# Side-chain changes in a minibinder against a DUF2750 domain-containing protein

The target is a DUF2750 domain-containing protein from Enterobacterales.

Target sequence: MKVSAKEIEVMSSKPAKDRYIYFIKRVADWESVWTLGDDDGYVTSEDDNGRTYLPLWPAKEYARISAEGNWDGLQLKEISLDEILDELLPQLIEDAVDLAIFMSPNEINSPTLTAKNVLKDLLAECEKYE

Starting binder: MKRWSELVEEALEAGKSDSEFFERLGRDIKSFQNDELFDEPVRFVMGFIYNPKTGERIPIDQALQ

A model of the two together, with the target as the first chain:
């Protein structure tokens, strides 16, 4: 599925909370998530306090914008919703890796959450499609 | 119940994609309602490639060689 240029423009300038809601709803609907990495794994970054973040985007087009800006040389990676729910998020919980949801170069604030909370929200949203 | 994608398309067509619209759609998202969402600048200090199968992290400049 693709995102129109108008939707990209509108969402890229939304506040962090709006982008988080969009992420949860879009991912539960489209059943895939996007990030950056290489053949062996996914990108993470650390802040000054030692917190580790793994970025996730709700669509390829949003992740591509960040790849062109800050993450030169990384590959766009698609992760199925099943793999996110059953494998990645549980592993991030175990390793204490937090998530940076829908980072945007046009907005300085990003929603950050624990993997446990993102898993909880995605599971609840997915129940609506049952 | 309408799918999320249908609601977004309707709002964009009507010019109604404001924060009130998203807050209404997000009322059932627990982390959002419990202030468990941290709305802060994400700072890149050091980057790693994280292998979720092993938990191993390798500095990005080393992994890309």
């Amino acid at each position: 599925m693709k995102v129109s240029a108008k939707e990209i423009e509108v969402m890229s300038s939304k506040p962090a909370k709006d982008r988080y809601i969009y992420f949860i709803k879009r991912v539960a609907d489209w059943e895939s998530v996007w990030t950056l990495g290489d053949d062996d794994g996914y990108v993470t970054s650390e802040d000054d306090n030692g917190r580790t973040y793994l970025p996730l985007w709700p669509a390829k087009e949003y992740a591509r914008i960040s790849a062109e800006g800050n993450w030169d040389g990384l590959q766009l990676k698609e992760i199925s919703l099943d793999e996110i729910l059953d494998e990645l998020l549980p592993q991030l919980i175990e390793d204490a890796v937090d998530l940076a949801i829908f980072m945007s170069p046009n907005e300085i604030n990003s929603p950050t959450l624990t993997a446990k909370n993102v898993l909880k929200d995605l599971l609840a949203e997915c129940e609506k499609y049952e | 119940m309408k799918r999320w994608s249908e609601l977004v398309e309707e709002a964009l067509e009507a010019g109604k994609s404001d924060s009130e619209f998203f807050e209404r759609l997000g009322r059932d998202i627990k982390s959002f309602q419990n202030d468990e969402l941290f709305d802060e600048p994400v700072r890149f200090v050091m980057g790693f490639i994280y292998n979720p199968k092993t938990g191993e992290r390798i500095p990005i400049d080393q992994a890309l060689q």

All structures and outcomes here are computed predictions, not measurements.

## 1. p.Arg3Asp and p.Ile60Asn

In the starting binder, our first parent, Arg3 forms a salt bridge with target Asp29, while Ile60 in helix 3 grazes target Val43 and Trp71. After p.Arg3Asp and p.Ile60Asn, the predicted affinity is about the same, and the parent stays.

The pose shifts: Asp3 pairs with target Lys14, and Asn60 has no lasting contact. One salt bridge may simply be standing in for another.

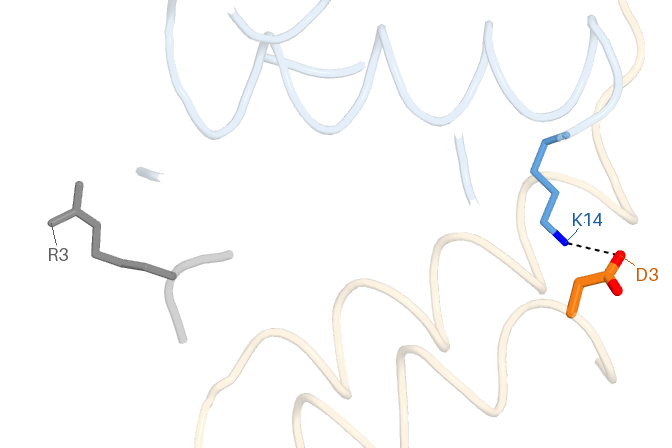
The p.Arg3Asp change by target Lys14, with the parent laid onto the new pose, the old side chain gray, the new one orange and the target blue. Only one of the repeated predictions is pictured each time, with dashes for its possible hydrogen bonds; the discussion ignores those that don't recur across predictions.

## 2. p.Ile29Lys and p.Asp39Thr

Both positions lie in the binder's long loop, where Ile29 rests against target Ile21, Ile24 and Asp121, and Asp39 against target Ala16 and Asn109. If p.Ile29Lys and p.Asp39Thr are introduced, the predicted verdict for binding is impairment.

The mutant cannot be placed reliably, so there are no new contacts to read. Putting a charge against two isoleucines is a plausible cost, though Thr39 may share the blame.

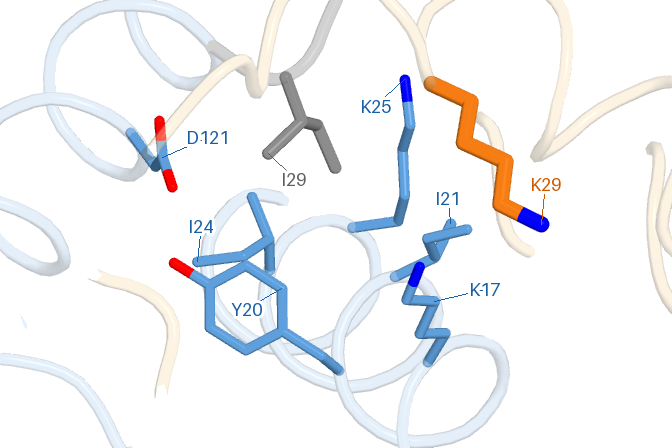
The p.Ile29Lys change, laid onto the parent's pose, with target Lys17, Tyr20, Ile21, Ile24, Lys25 and Asp121.

## 3. p.Phe38Leu and p.Val42Met

Further along the loop, Phe38 hydrogen-bonds through its backbone to target Thr112, and Val42 touches target Met103 and Ser110. Computationally, the binder carrying p.Phe38Leu and p.Val42Met binds comparably to the parent, which is retained.

Leu38 keeps a backbone bond, which needs no ring. Met42 additionally reaches target Ala100 and Thr112, but the wider contact brings no evident gain.

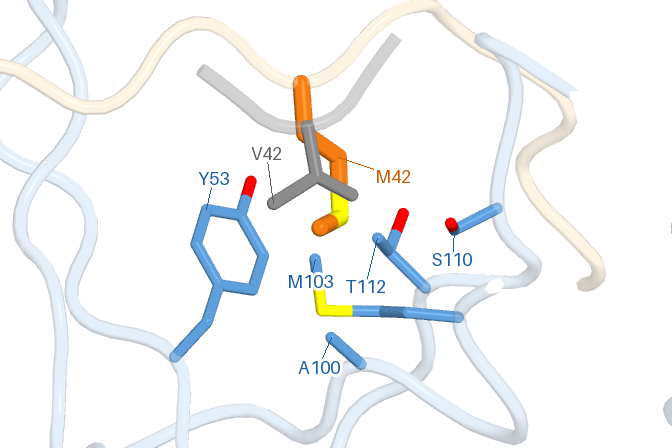
The p.Val42Met change with target Tyr53, Ala100, Met103, Ser110 and Thr112.

## 4. p.Asp39Thr, p.Phe44Met and p.Tyr50Arg

Binder Asp39 touches target Ala16 and Asn109, and Phe44 meets target Ser45 and Trp71. Tyr50, in strand 1, pairs with the backbone of target Tyr42 and sits among target Thr44, Leu92, Val97 and Asp95, hydrogen-bonding to the last. Here the three changes are examined together, and predicted binding is diminished.

No dependable pose emerges. Arginine probably suits the partly hydrophobic Tyr50 site poorly, but the Phe44 ring is gone too, and Thr39 also appears in mutant 2, so the cause is unresolved.

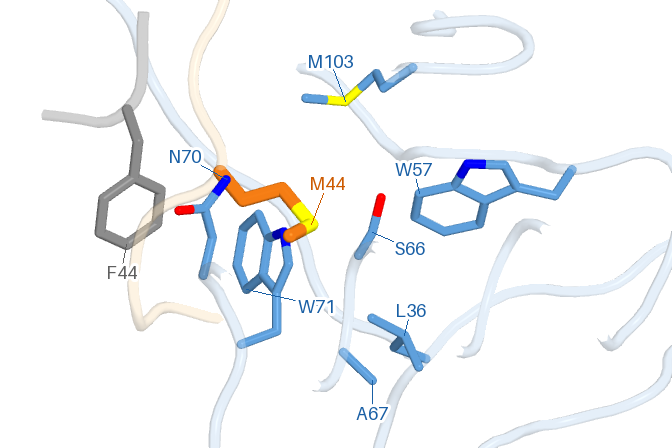
The p.Phe44Met change, laid onto the parent's pose, with target residues including Trp57, Trp71 and Met103.

## 5. p.Ser19His and p.Phe38Leu

Ser19, in binder helix 2, only brushes target Asp18, and Phe38 holds target Thr112 through its backbone. Modelled binding under p.Ser19His and p.Phe38Leu is preserved, and neither change is kept.

His19 hydrogen-bonds to target Asp18, while Leu38 again keeps the backbone pairing. The new polar bond may do little more than replace bonds to water.

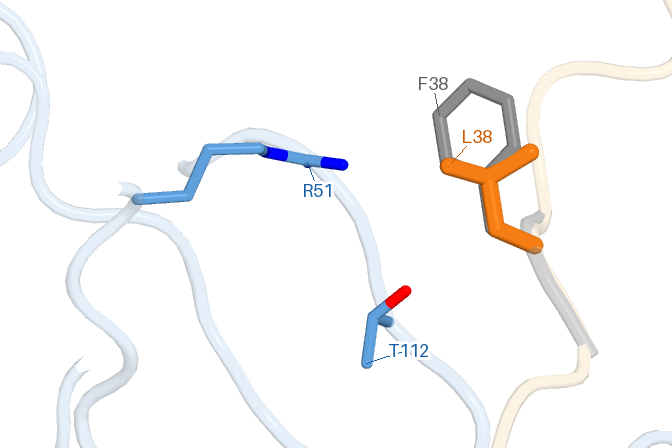
The p.Phe38Leu change with target Arg51 and Thr112.

## 6. p.Trp4Phe and p.Ser17Leu

Trp4, in binder helix 1, leans on target Tyr22 and Lys25. Ser17, in the following loop, makes only a backbone hydrogen bond to target Lys14. After p.Trp4Phe and p.Ser17Leu, the predicted affinity is far higher, and this mutant becomes the parent.

Phe4 keeps both neighbours and adds target Arg26 and Asp29, suggesting that the smaller ring seats better against that helix. Leu17 retains the backbone bond and covers target Val10 and Met11, a hydrophobic surface that serine offers little to. Either change, or both, could account for the gain.

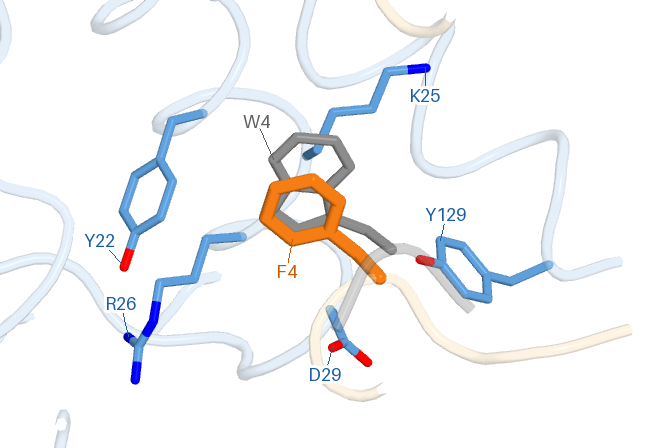
The p.Trp4Phe change with target Tyr22, Lys25, Arg26, Asp29 and Tyr129.

## 7. p.Phe22Asn and p.Ile29Trp

Phe22, in binder helix 2, lies across target Met11, Asp18, Ile21 and Tyr22, while Ile29 touches target Ile21, Ile24 and Asp121. If p.Phe22Asn and p.Ile29Trp are introduced, binding is expected to suffer.

Asn22 only hydrogen-bonds to target Lys14, and Trp29 meets target Lys17 and Ile21 but misses Ile24. Binder Leu12 also leaves target Glu7 and Val10. Asparagine is probably too small and polar for its site, and tryptophan may be too bulky for the other.

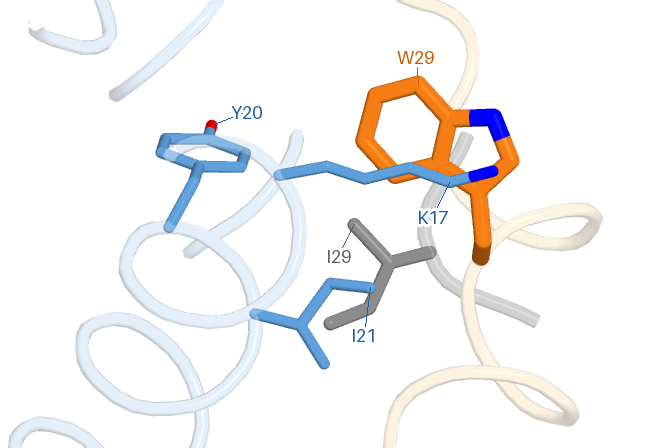
The p.Ile29Trp change with target Lys17, Tyr20 and Ile21, the parent laid onto the new pose.

## 8. p.Phe4Leu and p.Val45Ile

Binder Phe4 contacts target Tyr22, Lys25, Arg26 and Asp29. Val45, in strand 1, pairs with the backbone of target Glu46 and touches target Asp47. Computationally, the binder carrying p.Phe4Leu and p.Val45Ile binds less well than the parent.

Leu4 stays against target Lys25 and Arg26 but loses Tyr22, hinting that contact between the rings matters. Ile45 reaches target Asp48 but lacks the backbone pairing, which could also contribute.

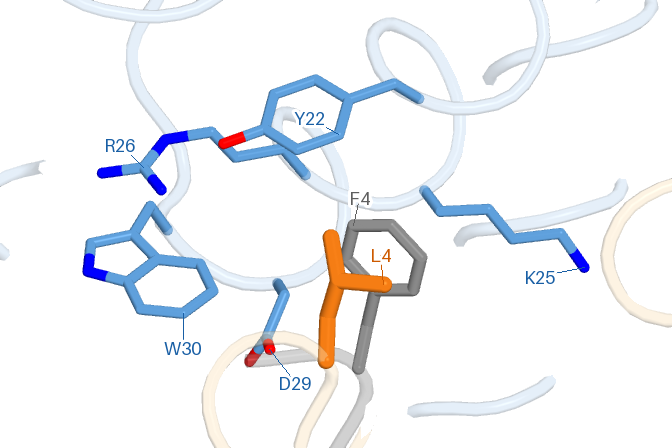
The p.Phe4Leu change with target Tyr22, Lys25, Arg26, Asp29 and Trp30.

## 9. p.Ser5Met and p.Asn51Asp

Ser5, in binder helix 1, bonds to target Asp29 through both backbone and hydroxyl, and Asn51 in strand 1 skims target Asp40 and Gly41. Here p.Ser5Met and p.Asn51Asp are examined. Predicted binding is essentially unaffected, so the parent stands.

Met5 keeps the backbone bond and lies against target Arg26, perhaps offsetting the lost hydroxyl. Asp51 remains as marginal as the asparagine.

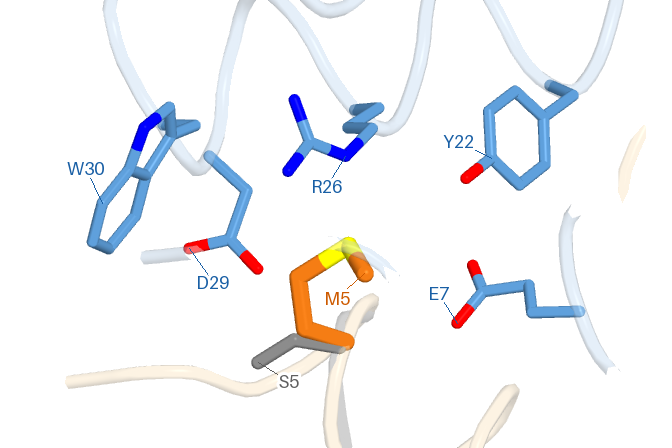
The p.Ser5Met change with target Glu7, Tyr22, Arg26, Asp29 and Trp30.

## 10. p.Phe32Ala and p.Met46Arg

Phe32, in the binder's long loop, touches target Lys17, Tyr20 and Ile21. Met46, in strand 1, makes backbone hydrogen bonds with target Ser45 and Glu46. Predicted binding under p.Phe32Ala and p.Met46Arg is improved, and both are carried forward.

Arg46 keeps the pairing with target Glu46 and adds a salt bridge to it, a sensible match for this acidic stretch. Ala32 still meets target Lys17 and Ile21, while binder Ile29 and Ser31 now reach target Tyr20. Removing the ring may let the loop settle, but the two effects cannot be separated.

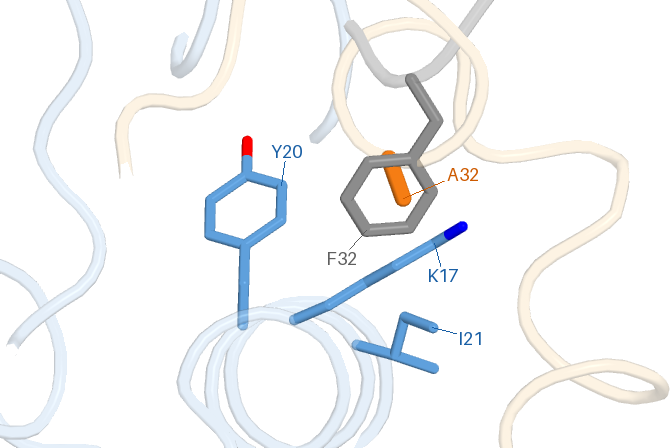
The p.Phe32Ala change with target Lys17, Tyr20 and Ile21.

## 11. p.Phe4Gln, p.Glu40Tyr and p.Phe44Tyr

Binder Phe4 occupies its site beside target Tyr22. In the long loop, Glu40 forms a salt bridge with target Arg51 and hydrogen bonds with target Tyr53, Ser110 and Thr112, while Phe44 touches target Ser45, Trp71 and Met103. After these three changes, the computed affinity is lower.

Gln4 retains only target Lys25, Tyr40 gives up the salt bridge, and binder Arg46 loses its bonds to target Glu46. Tyr44 gains a hydrogen bond to target Ser66, apparently too little to compensate.

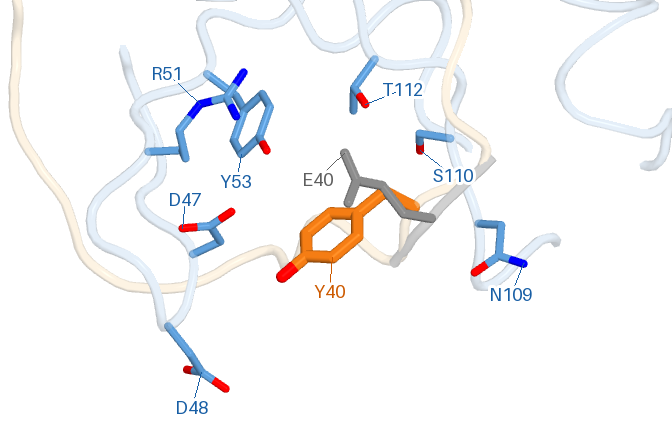
The p.Glu40Tyr change with target residues including Asp47, Arg51, Tyr53, Ser110 and Thr112.

## 12. p.Phe22Glu and p.Phe48His

Binder Phe22 covers target Met11, Asp18, Ile21 and Tyr22. Phe48, in strand 1, pairs with the backbone of target Thr44 and rests on target Glu46. If p.Phe22Glu and p.Phe48His are introduced, the prediction is weaker binding.

Glu22 finds a salt bridge with target Lys14, but loses target Met11 and Tyr22 and brings its charge close to target Asp18. His48 keeps the pairing without the Glu46 contact. Lost packing and repulsion probably outweigh the new ion pair.

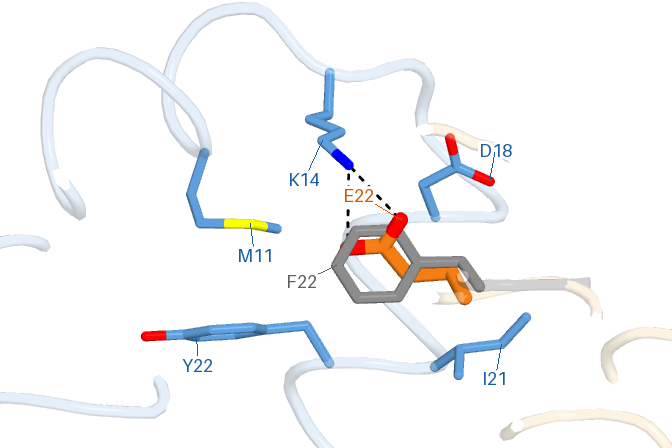
The p.Phe22Glu change with target Met11, Lys14, Asp18, Ile21 and Tyr22.

## 13. p.Lys30Pro, p.Ser31Asp and p.Asn51Tyr

Binder loop residues Lys30 and Ser31 both hydrogen-bond to target Asp121, and Ser31 also touches target Tyr20. Asn51 hardly reaches target Asp40 and Gly41. Computationally, the binder carrying all three changes binds more favorably than the parent, and replaces it.

Tyr51 lies over target Asp38, Asp40 and Gly41 and hydrogen-bonds to Asp38, plausibly using reach that asparagine and aspartate lack. Asp31 contacts target Leu113 and Asn117, although it sits near the like charge of target Asp121. Pro30 gives up a backbone bond but may stiffen the loop. No one change can claim the gain.

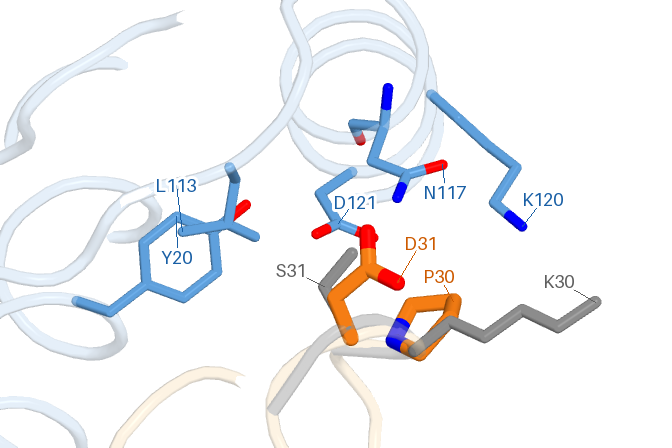
The p.Ser31Asp and p.Lys30Pro changes with target Tyr20, Leu113, Asn117, Lys120 and Asp121.

## 14. p.Asp35Pro and p.Val45Glu

Binder Asp35, in the long loop, forms a salt bridge with target Lys17, and Val45 meets target Glu46 and Asp47. Here p.Asp35Pro and p.Val45Glu are examined. Modelled binding is little affected, and neither is adopted.

Both new residues largely let go of the target. Backbone bonds appear between binder Leu37 and target Thr112 and between binder Glu40 and target Ser110, so the loop may compensate by rearranging.

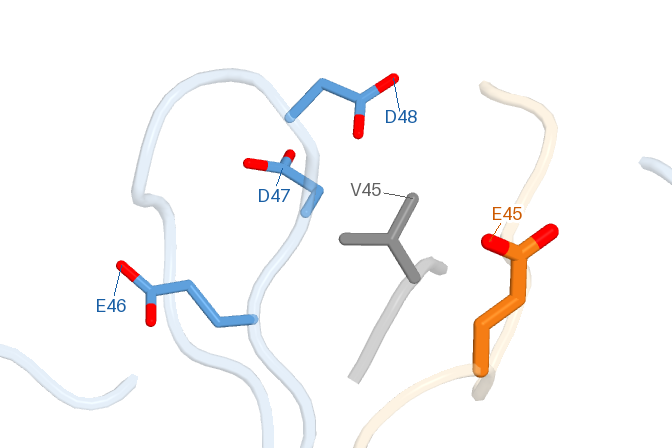
The p.Val45Glu change with target Glu46, Asp47 and Asp48.

## 15. p.Phe22Asp, p.Ile29Thr and p.Asp39Pro

Binder Phe22 and Ile29 together cover a patch including target Met11, Ile21, Tyr22 and Ile24, whereas Asp39 now only grazes target Asn109. Predicted binding under these three changes is severely impaired.

Asp22 loses the ring's packing and faces the like charge of target Asp18. Thr29 keeps target Ile24 but loses Ile21, and binder Leu17 comes away from target Met11 and Lys14. Stripping this hydrophobic patch is the likeliest cause, though Pro39, still scarcely in contact, could strain the loop.

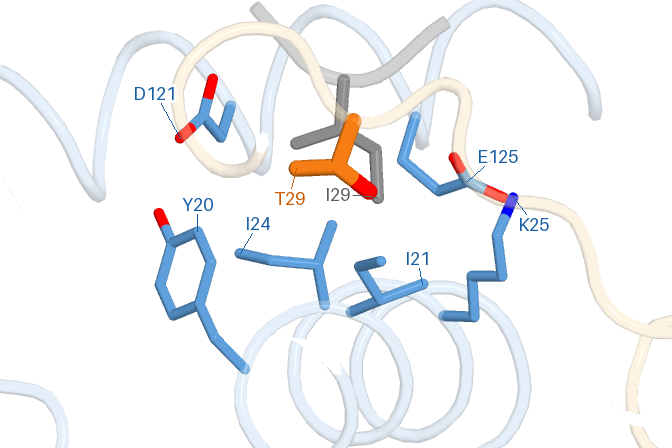
The p.Ile29Thr change with target Tyr20, Ile21, Ile24, Lys25, Asp121 and Glu125.

## 16. p.Phe22Trp, p.Asp31Thr and p.Gly47Ser

Binder Phe22 sits on target Met11, Asp18, Ile21 and Tyr22, and Asp31 on target Leu113, Asn117 and Asp121. Gly47, in strand 1, just brushes target Thr44. After the three changes, the predicted affinity is about the same, and the parent stays.

Trp22 keeps the same partners, consistent with a preference for a large hydrophobic ring. Thr31 replaces the like-charge contact with a hydrogen bond to target Asp121, and Ser47 bonds to target Ser45 and Trp71. The contacts do not explain why this yields no gain.

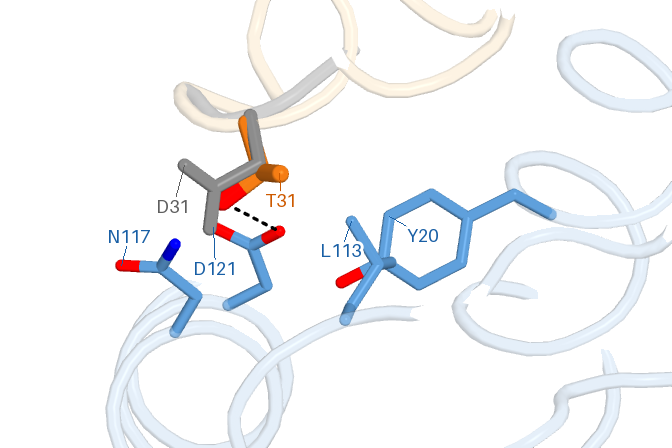
The p.Asp31Thr change with target Tyr20, Leu113, Asn117 and Asp121.

## 17. p.Val42Ile and p.Phe48Tyr

Binder Val42 now touches target Asp47, Tyr53 and Thr112, while Phe48 pairs with target Thr44 and rests on target Glu46. If p.Val42Ile and p.Phe48Tyr are introduced, the predicted verdict for binding is no real change, and neither is kept.

Ile42 retains target Tyr53 and Thr112, and Tyr48 reproduces the phenylalanine's contacts. Neither the extra carbon nor the hydroxyl appears to find a new partner.

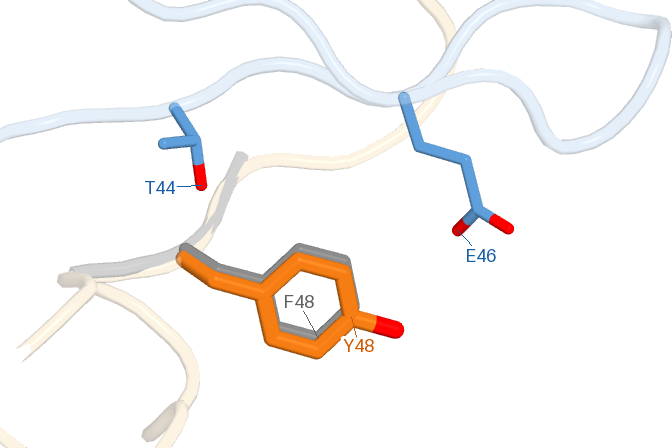
The p.Phe48Tyr change with target Thr44 and Glu46.

## The best design and what the target favors

The best design is mutant 13, predicted to bind far better than the start. It carries p.Trp4Phe, p.Ser17Leu, p.Lys30Pro, p.Ser31Asp, p.Phe32Ala, p.Met46Arg and p.Asn51Tyr.

Final binder: MKRFSELVEEALEAGKLDSEFFERLGRDIPDAQNDELFDEPVRFVRGFIYYPKTGERIPIDQALQ

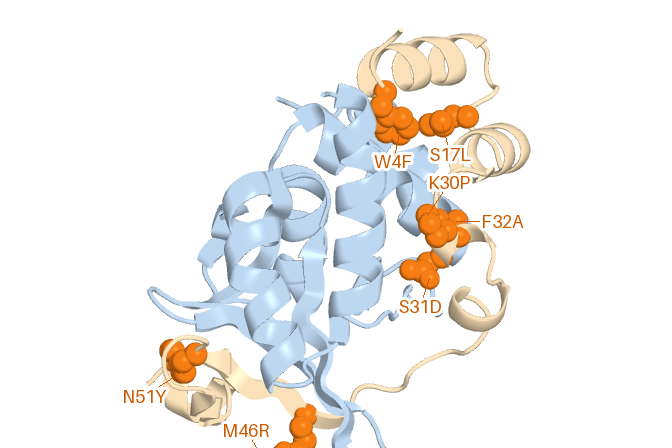
The final complex, with the target pale blue, the binder pale orange and side chains that differ from the start as orange spheres.

Because the changes come in groups, each positional preference is an inference. Above all, the predictions favor hydrophobic cover for the target's helical face, from Val10 and Met11 to Ile21, Tyr22 and Ile24. On the binder, that means phenylalanine at 4, leucine at 17, phenylalanine or tryptophan at 22 and isoleucine at 29, with a small residue nearby at 32.

They also favor a binder strand paired with target Tyr42, Thr44 and Glu46. It carries Arg46 beside the target's acidic stretch, phenylalanine or tyrosine at 48, Tyr50 against target Leu92, Asp95 and Val97, and Tyr51 reaching target Asp38.

The predictions argue against polar or acidic replacements at binder position 22, against lysine, threonine or tryptophan at 29, and against losing the ring at 4. Replacing binder Asp39, Glu40, Phe44 or Tyr50 also warrants caution, since every mutant that does so fares worse. Binder positions 5, 19, 38 and 42 tolerate the changes tried, but extra contacts there bring no predicted gain.